Researcher: The target is glutaredoxin from Halothiobacillus, and the binder is a 64-residue minibinder.

Target sequence: MSEQTGSSSDTSSDVPIVEVYLSAFCPYCHFAKRLLKEQGLEFSTISVDFHSDRRAEMEQRSGRETVPQIFIGQTHVGGYDDLSALVSSGKLPALLEKERTRPHIQPNVQPDVHE

Starting binder: SSSEAERIRERLIRKFKAGKRRVTRILEERARRQGRNREELEREAREIFDAMERELERELRALQ

Co-folded model of the target and the binder:
């Protein structure tokens, strides 16, 4: 038996946040949520209905005016077609790993030197 | 005003109905392309329509 274990132990706090900007009664918004669920991803939804500030935020973050817009960590995936392509090309696991291992501020503690 | 609330209500109902028609068209096109059976199509449509009905109920309640 061989076992490849060597990674650091800070895994539970590294799950990337998934956000979906959406609108009610939007077909591709439902397809996007279904696809994320099929991939086992939890996500937060941000409704732009009757919230011009949230619509402006979506447009500024994504450069797009349409819903849905999906973000995984700090990466803008795009809309449903972009998410679907990411899944079908097999690149979703690599994106999740990239966002899980996004560099953190190192916890370097420099001792005070009295001289 | 109640007049503003009634206009919003009418817009929500229009969006709901249009959304259902679009869901139907998209799912039928996918089934044709991918050879999915009609039973799977109907189940997926029911799940989406149920979610959309809950969305509509939530939005209409918020207008009260």
């Amino acid at each position: 038996m061989s076992e490849q274990t060597g990674s650091s132990s800070d895994t539970s706090s590294d799950v990337p946040i998934v956000e979906v900007y959406l609108s009610a009664f939007c077909p591709y918004c439902h397809f996007a949520k279904r696809l994320l669920k099929e991939q086992g991803l939890e996500f937060s939804t941000i409704s732009v209905d009757f919230h011009s500030d949230r619509r402006a935020e979506m447009e500024q973050r994504s450069g797009r005016e349409t819903v849905p817009q999906i973000f995984i960590g700090q990466t803008h995936v795009g809309g449903y077609d972009d998410l679907s392509a990411l899944v079908s090309s097999g690149k979703l696991p690599a994106l999740l790993e990239k966002e899980r291992t996004r560099p953190h501020i190192q916890p370097n503690v420099q001792p005070d030197v009295h001289e | 005003s109640s007049s503003e609330a009634e206009r919003i209500r009418e817009r929500l109902i229009r969006k709901f109905k249009a959304g259902k028609r679009r869901v139907t068209r998209i799912l039928e096109e996918r089934a044709r392309r991918q050879g999915r059976n009609r039973e799977e199509l109907e189940r997926e449509a029911r799940e989406i329509f149920d979610a959309m009905e809950r969305e509509l109920e939530r939005e209409l309640r918020a207008l009260q």

Where do they meet?

Modeller: Two binder helices face a site made of target loop residues S23 to C26, D49 and F50, and target helix residues P27, Y28, H30, F31 and R34. Nothing here is measured; structures and outcomes are all computed. Each variant is compared with the reference, the best design so far, and "position" always means a binder position.

Researcher: Take K to M at position 15 and R to Q at position 22, in helix 1. K15 touches target F25 and forms a salt bridge with target D49; R22 rests on target P27. What is the expected affinity change?

Modeller: An increase, so both are kept. The new residues still touch target F25 and P27, and binder R11 reaches target F50. The salt bridge goes, as do some helix 2 contacts with target H30 and R34. Methionine may suit the aromatic surface better than lysine, but neither mutation is isolated.

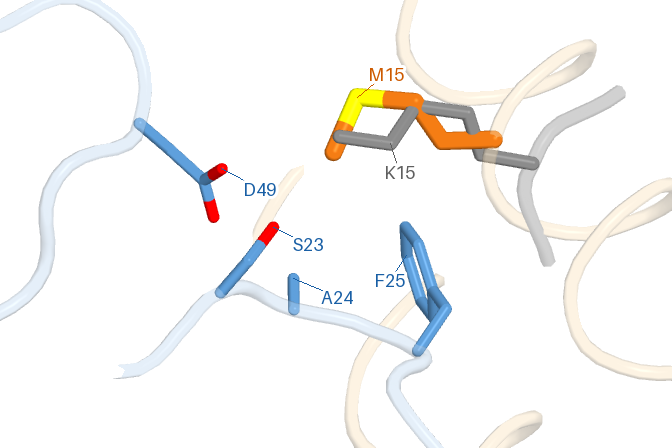
K to M at position 15 beside target S23, A24, F25 and D49, with the old side chain gray, the new one orange and target residues blue. Throughout, dashed lines are the polar contacts of just the one model drawn; the text follows the consensus of the predictions, so the two can differ.

Researcher: In helix 1, L12 touches target F25 and F50, and I26 spans target P27, Y28 and F31. Before I order L to F at position 12 with I to V at position 26, does the pair hurt predicted binding?

Modeller: Yes, badly, so the reference stands. Binder F12 retains only target F50, and V26 no longer reaches target F31. Reduced coverage of the target's aromatic rings is a plausible cause.

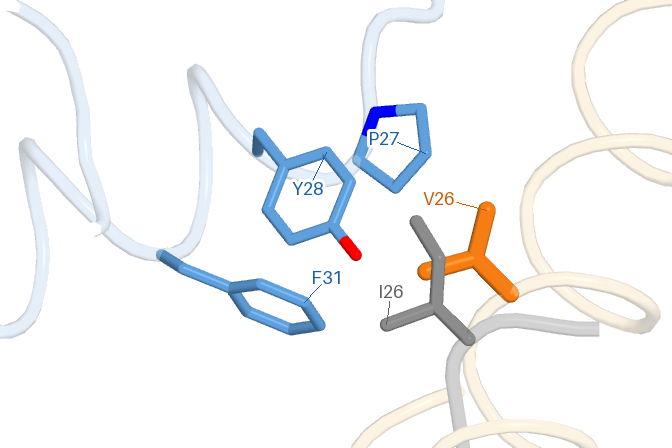
I to V at position 26, with target P27, Y28 and F31.

Researcher: Consider M to R at position 15 with E to L at position 55. M15 touches target F25; E55, in helix 2, lies against target A24 and F25 and hydrogen-bonds to the latter's backbone. Is the modelled effect enhancing, neutral or detrimental?

Modeller: Strongly detrimental; neither is kept. Binder R15 still touches target F25, but L55 meets only target A24, and its side chain cannot hydrogen-bond. Binder R11 and L56 also lose target F50 and F25, respectively. The added charge or the missing bond may loosen this end.

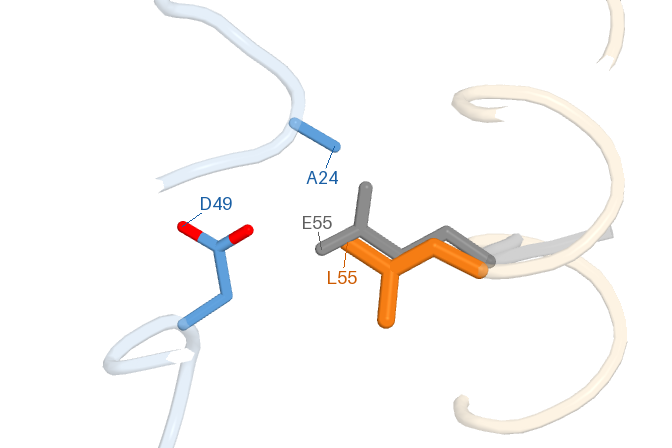
E to L at position 55, with target A24 and D49 and the old binder laid onto the new pose.

Researcher: Is E to L at position 44 with E to N at position 55 predicted to improve on the reference? E44, in helix 2, forms a salt bridge with target R34, and E55 has that bond to target F25.

Modeller: Yes, and this becomes the reference. Binder L44 only grazes target F31 and R34, N55 touches target A24 and hydrogen-bonds to its backbone, and E47 gains contact and a hydrogen bond with target H30. Unlike leucine, asparagine preserves a polar link to the loop, which may contribute.

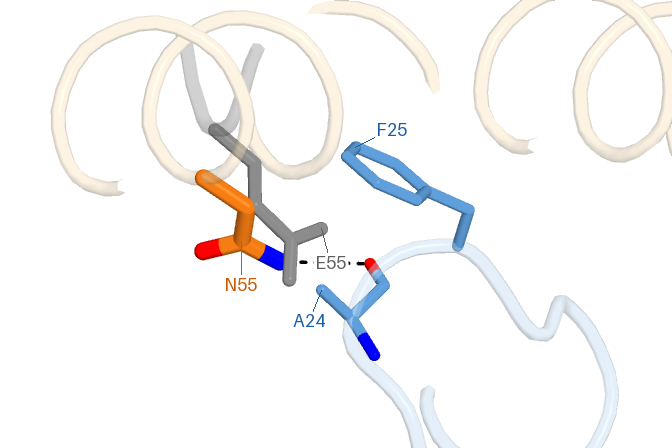
E to N at position 55, with target A24 and F25.

Researcher: Is binding lost with V to T at position 23 and I to T at position 48? V23, in helix 1, touches target P27; I48, in helix 2, touches target H30 and F31.

Modeller: No, a gain is predicted, and both carry forward. Both threonines touch target P27, and T48 retains target H30. Binder M52 gains target C26 and P27, although E47 loses its hydrogen bond. Perhaps the smaller residue at position 48 lets helix 2 settle closer.

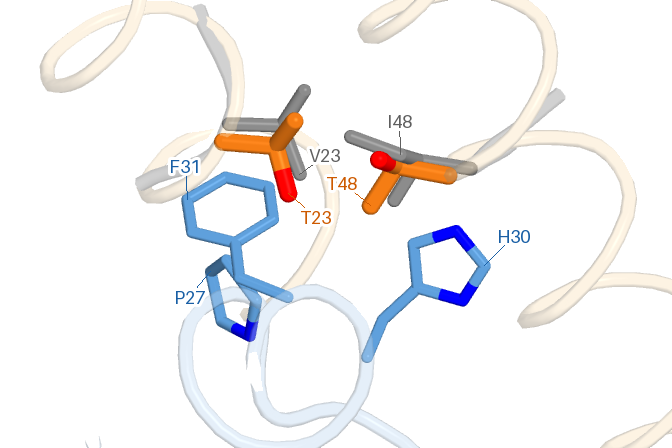
I to T at position 48 and V to T at position 23, with target P27, H30 and F31.

Researcher: Binder Q22 sits on target P27, and L44 now rests against target F31 and R34. What affinity change is expected from Q to I at position 22 with L to E at position 44?

Modeller: A decrease, so neither stays. Binder E44 restores the salt bridge with target R34 but gives up target F31. Binder I22 hardly reaches target P27, and M52 loses target C26. The salt bridge apparently cannot make up for the lost packing.

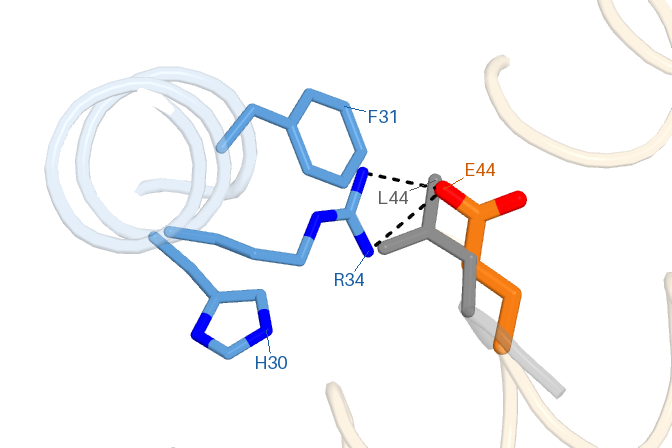
L to E at position 44, with target H30, F31 and R34.

Researcher: Would L to F at position 12 with N to W at position 55 hurt binding? L12 contacts target F25 and F50, and N55 bonds to the backbone of target A24.

Modeller: Yes, predicted binding suffers greatly, and the reference holds. The variant has no reliable placement, so its contacts are unknown. Two larger rings could crowd the target's loops.

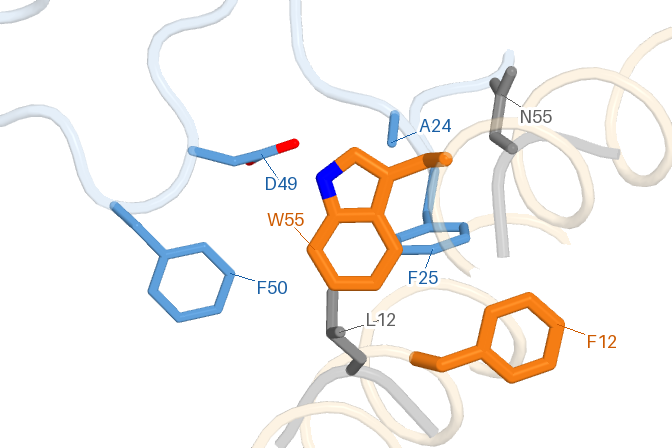
L to F at position 12 and N to W at position 55, laid onto the earlier pose beside target A24, F25, D49 and F50.

Researcher: Classify M to I at position 15 with E to Y at position 47. M15 currently touches target F25 and F50, while E47 forms a salt bridge with target R34.

Modeller: Highly detrimental in the prediction, so both are dropped. Binder I15 keeps only target F25, and Y47 lies against target H30 and R34 without the charge pairing. Binder T48 gains target F31 and N55 gains target F25, but the losses seem to matter more.

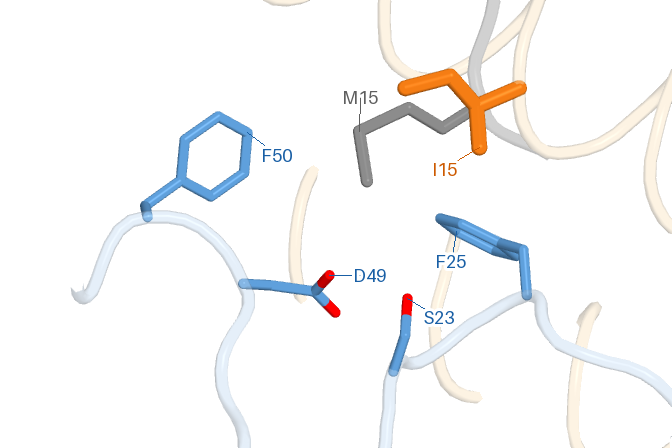
M to I at position 15, with target S23, F25, D49 and F50.

Researcher: Does L to V at position 12 with M to Y at position 52 improve on the reference? L12 touches target F25 and F50; M52 covers target F25, C26 and P27.

Modeller: No, it is a large predicted step backward and is set aside. Its bound arrangement is uncertain. Valine might be too short, or tyrosine's hydroxyl awkward to bury, but the pair cannot distinguish these.

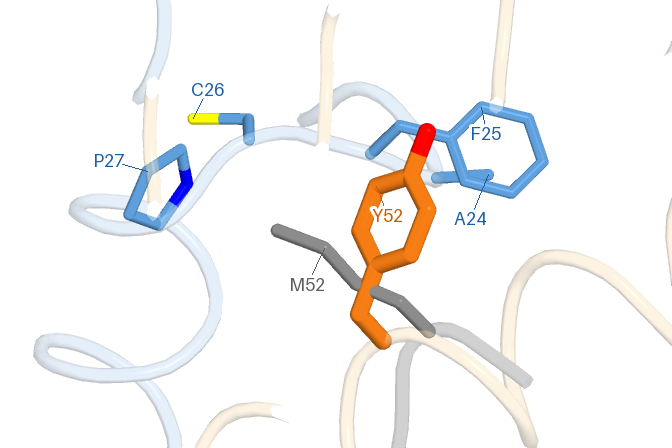
M to Y at position 52, laid onto the earlier pose beside target A24, F25, C26 and P27.

Researcher: In helix 2, E47 pairs with target R34 and L56 leans on target F25. Is binding lost with E to Q at position 47 and L to V at position 56?

Modeller: Yes, computed binding declines steeply, leaving the reference unchanged. No trustworthy structure emerges. Glutamine removes the charge and valine shortens the hydrophobic reach, and either might be responsible.

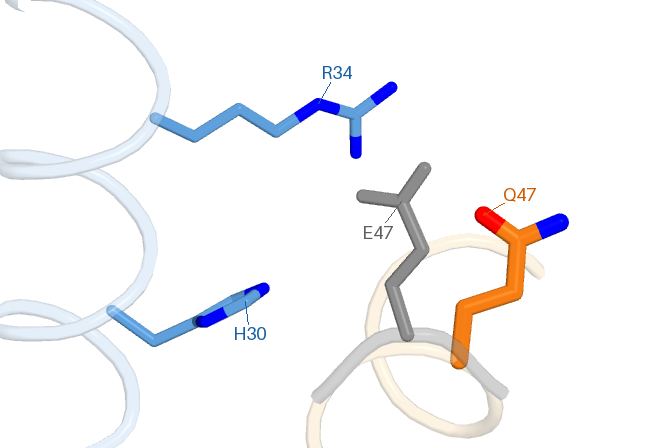
E to Q at position 47, with target H30 and R34.

Researcher: What is the expected affinity change for L to I at position 12 alone, where leucine touches target F25 and F50?

Modeller: None to speak of, so leucine stays. Isoleucine touches the same rings, presumably because it offers much the same hydrophobic volume.

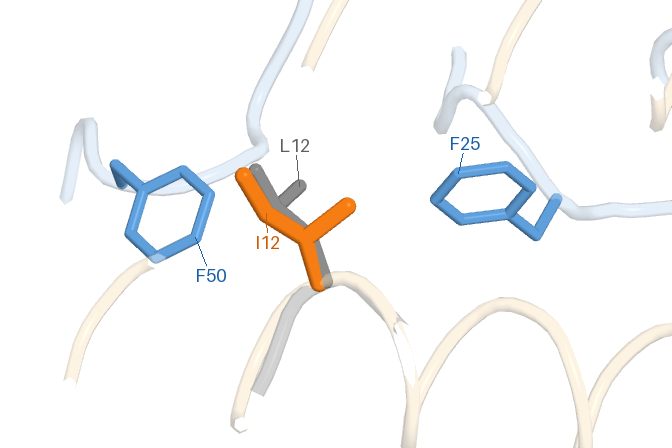
L to I at position 12, with target F25 and F50.

Researcher: Before I order L to V at position 27 with T to R at position 48, do they hurt binding? L27, in helix 1, just brushes target F31; T48 contacts target P27 and H30.

Modeller: Yes, severely by prediction, and neither is adopted. The binder cannot be placed with confidence. Arginine may be too long for that spot, and would bring positive charge near target R34.

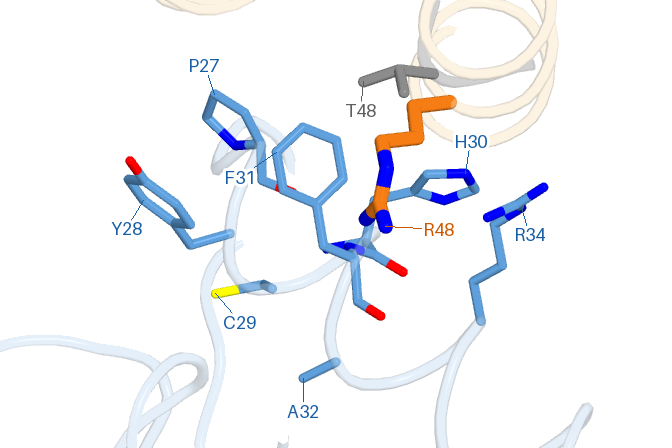
T to R at position 48, laid onto the earlier pose beside target P27, Y28, H30, F31 and R34.

Researcher: How would you classify G to E at position 19 with Q to M at position 22? G19, in helix 1, skims target F25 and P27, and Q22 touches target P27.

Modeller: As very detrimental to modelled affinity; the reference remains. There are no dependable contacts to read. Glycine may leave room for the target that glutamate would fill, though methionine could share the blame.

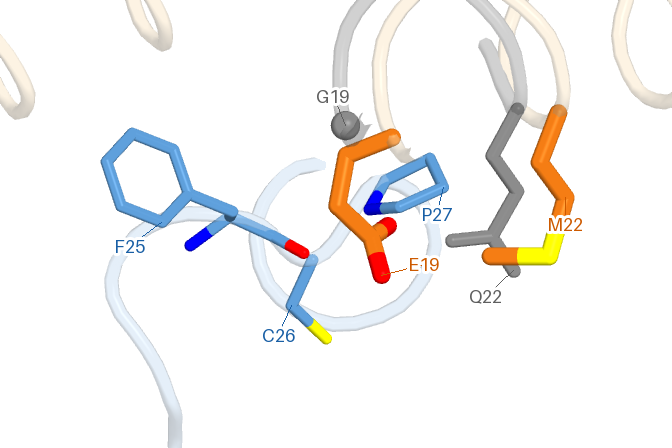
G to E at position 19 and Q to M at position 22, with target F25, C26 and P27.

Researcher: Is L to K at position 56, where leucine lies against target F25, a predicted improvement?

Modeller: No, a step backward, so leucine is retained. Lysine still touches target F25, so the contacts alone do not explain it. A charged side chain is probably a poorer neighbour for that nonpolar ring.

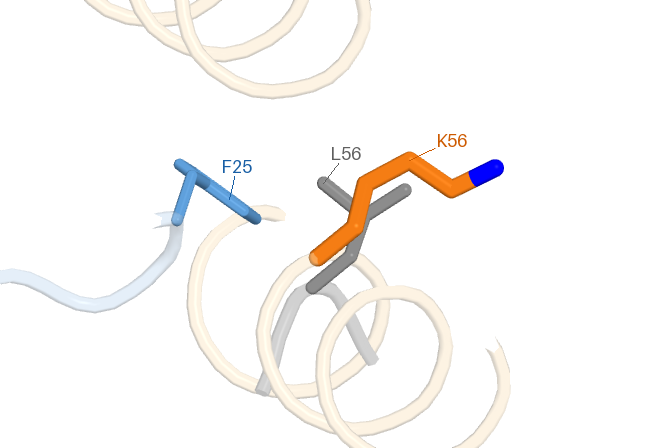
L to K at position 56, with target F25.

Researcher: Is binding lost with M to F at position 52? The methionine lies across target F25, C26 and P27.

Modeller: No, predicted binding rises, making this the reference. Phenylalanine touches the same residues, and as the only mutation it earns the credit. Its flat, rigid ring may fit the target's aromatic and proline rings more snugly.

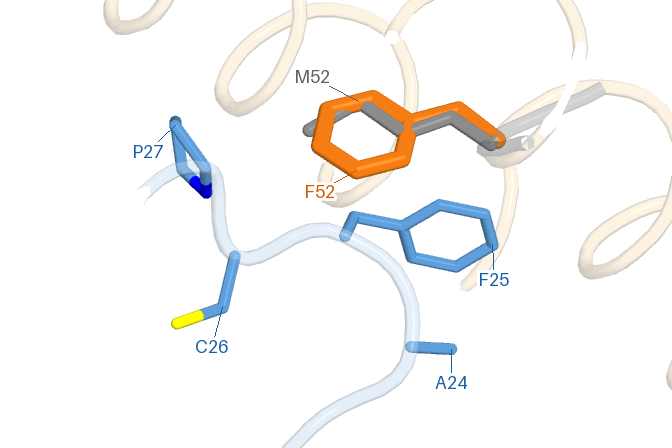
M to F at position 52, with target A24, F25, C26 and P27.

Researcher: Binder L44 touches target F31 and R34; E47 touches target H30 and pairs with target R34. What affinity change is expected for L to K at position 44 with E to K at position 47?

Modeller: A large decrease, so both are discarded. The complex has no convincing geometry. The salt bridge is no longer possible, and both lysines would likely repel target R34.

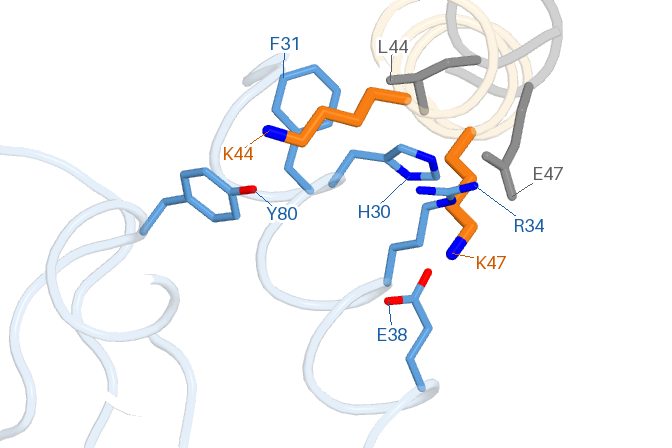
L to K at position 44 and E to K at position 47, laid onto the earlier pose beside target H30, F31, R34, E38 and Y80.

Researcher: Does L to N at position 12 hurt binding? In this reference, the leucine rests on target F50.

Modeller: Yes, predicted binding falls sharply, and leucine stays. The binder's placement is unresolved. Since isoleucine is tolerated and similarly sized asparagine is not, this position probably needs hydrophobic character.

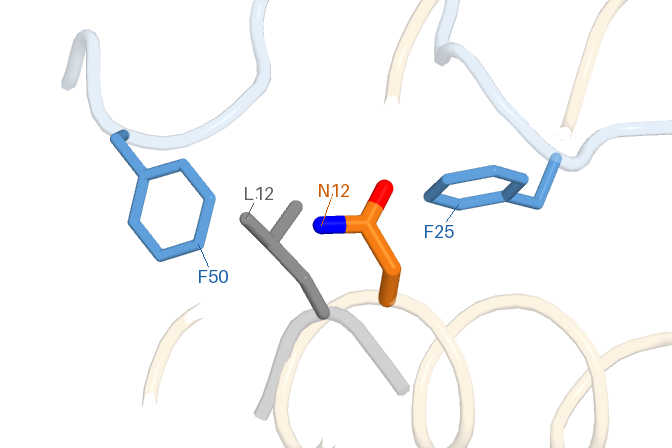
L to N at position 12, laid onto the earlier pose beside target F25 and F50.

Researcher: Which design is best overall?

Modeller: The one that adds F52 to the earlier M15, Q22, T23, L44, T48 and N55. It is predicted to bind far better than the start, with a confidently modelled interface.

Its sequence: SSSEAERIRERLIRMFKAGKRQTTRILEERARRQGRNREELERLARETFDAFERNLERELRALQ

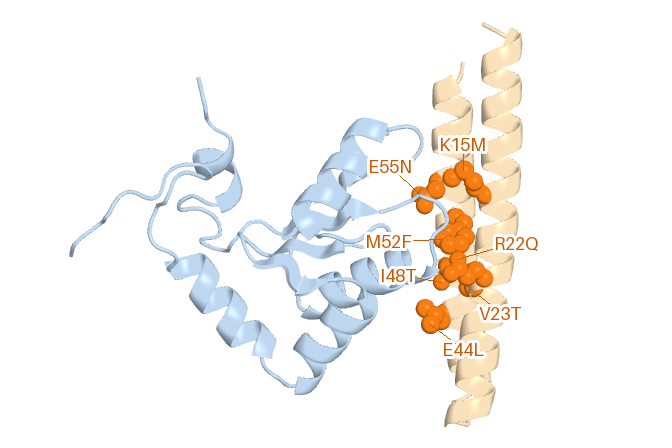
The whole final complex, with the target pale blue, the binder pale orange and side chains that differ from the start as orange spheres.

Researcher: What does this target want from a binder?

Modeller: The predictions favor hydrophobic cover for target F25, from binder M15, F16, F52 and L56, and for target F50, from binder I8, R11's long side chain and L12. Binder Q22, T23, I26 and F52 surround target P27, while binder I26, L27 and L44 meet target F31.

Single mutations give the clearest advice: phenylalanine over methionine at position 52, leucine or isoleucine over asparagine at 12, and leucine over lysine at 56. Paired mutations suggest, less firmly, a small threonine at 48, asparagine at 55 to bond with the target's backbone, and glutamate at 47 facing target R34. They also argue against added bulk at 12, 19, 48 and 55, a shorter side chain at 26, and positive charge at 15, 44 and 47.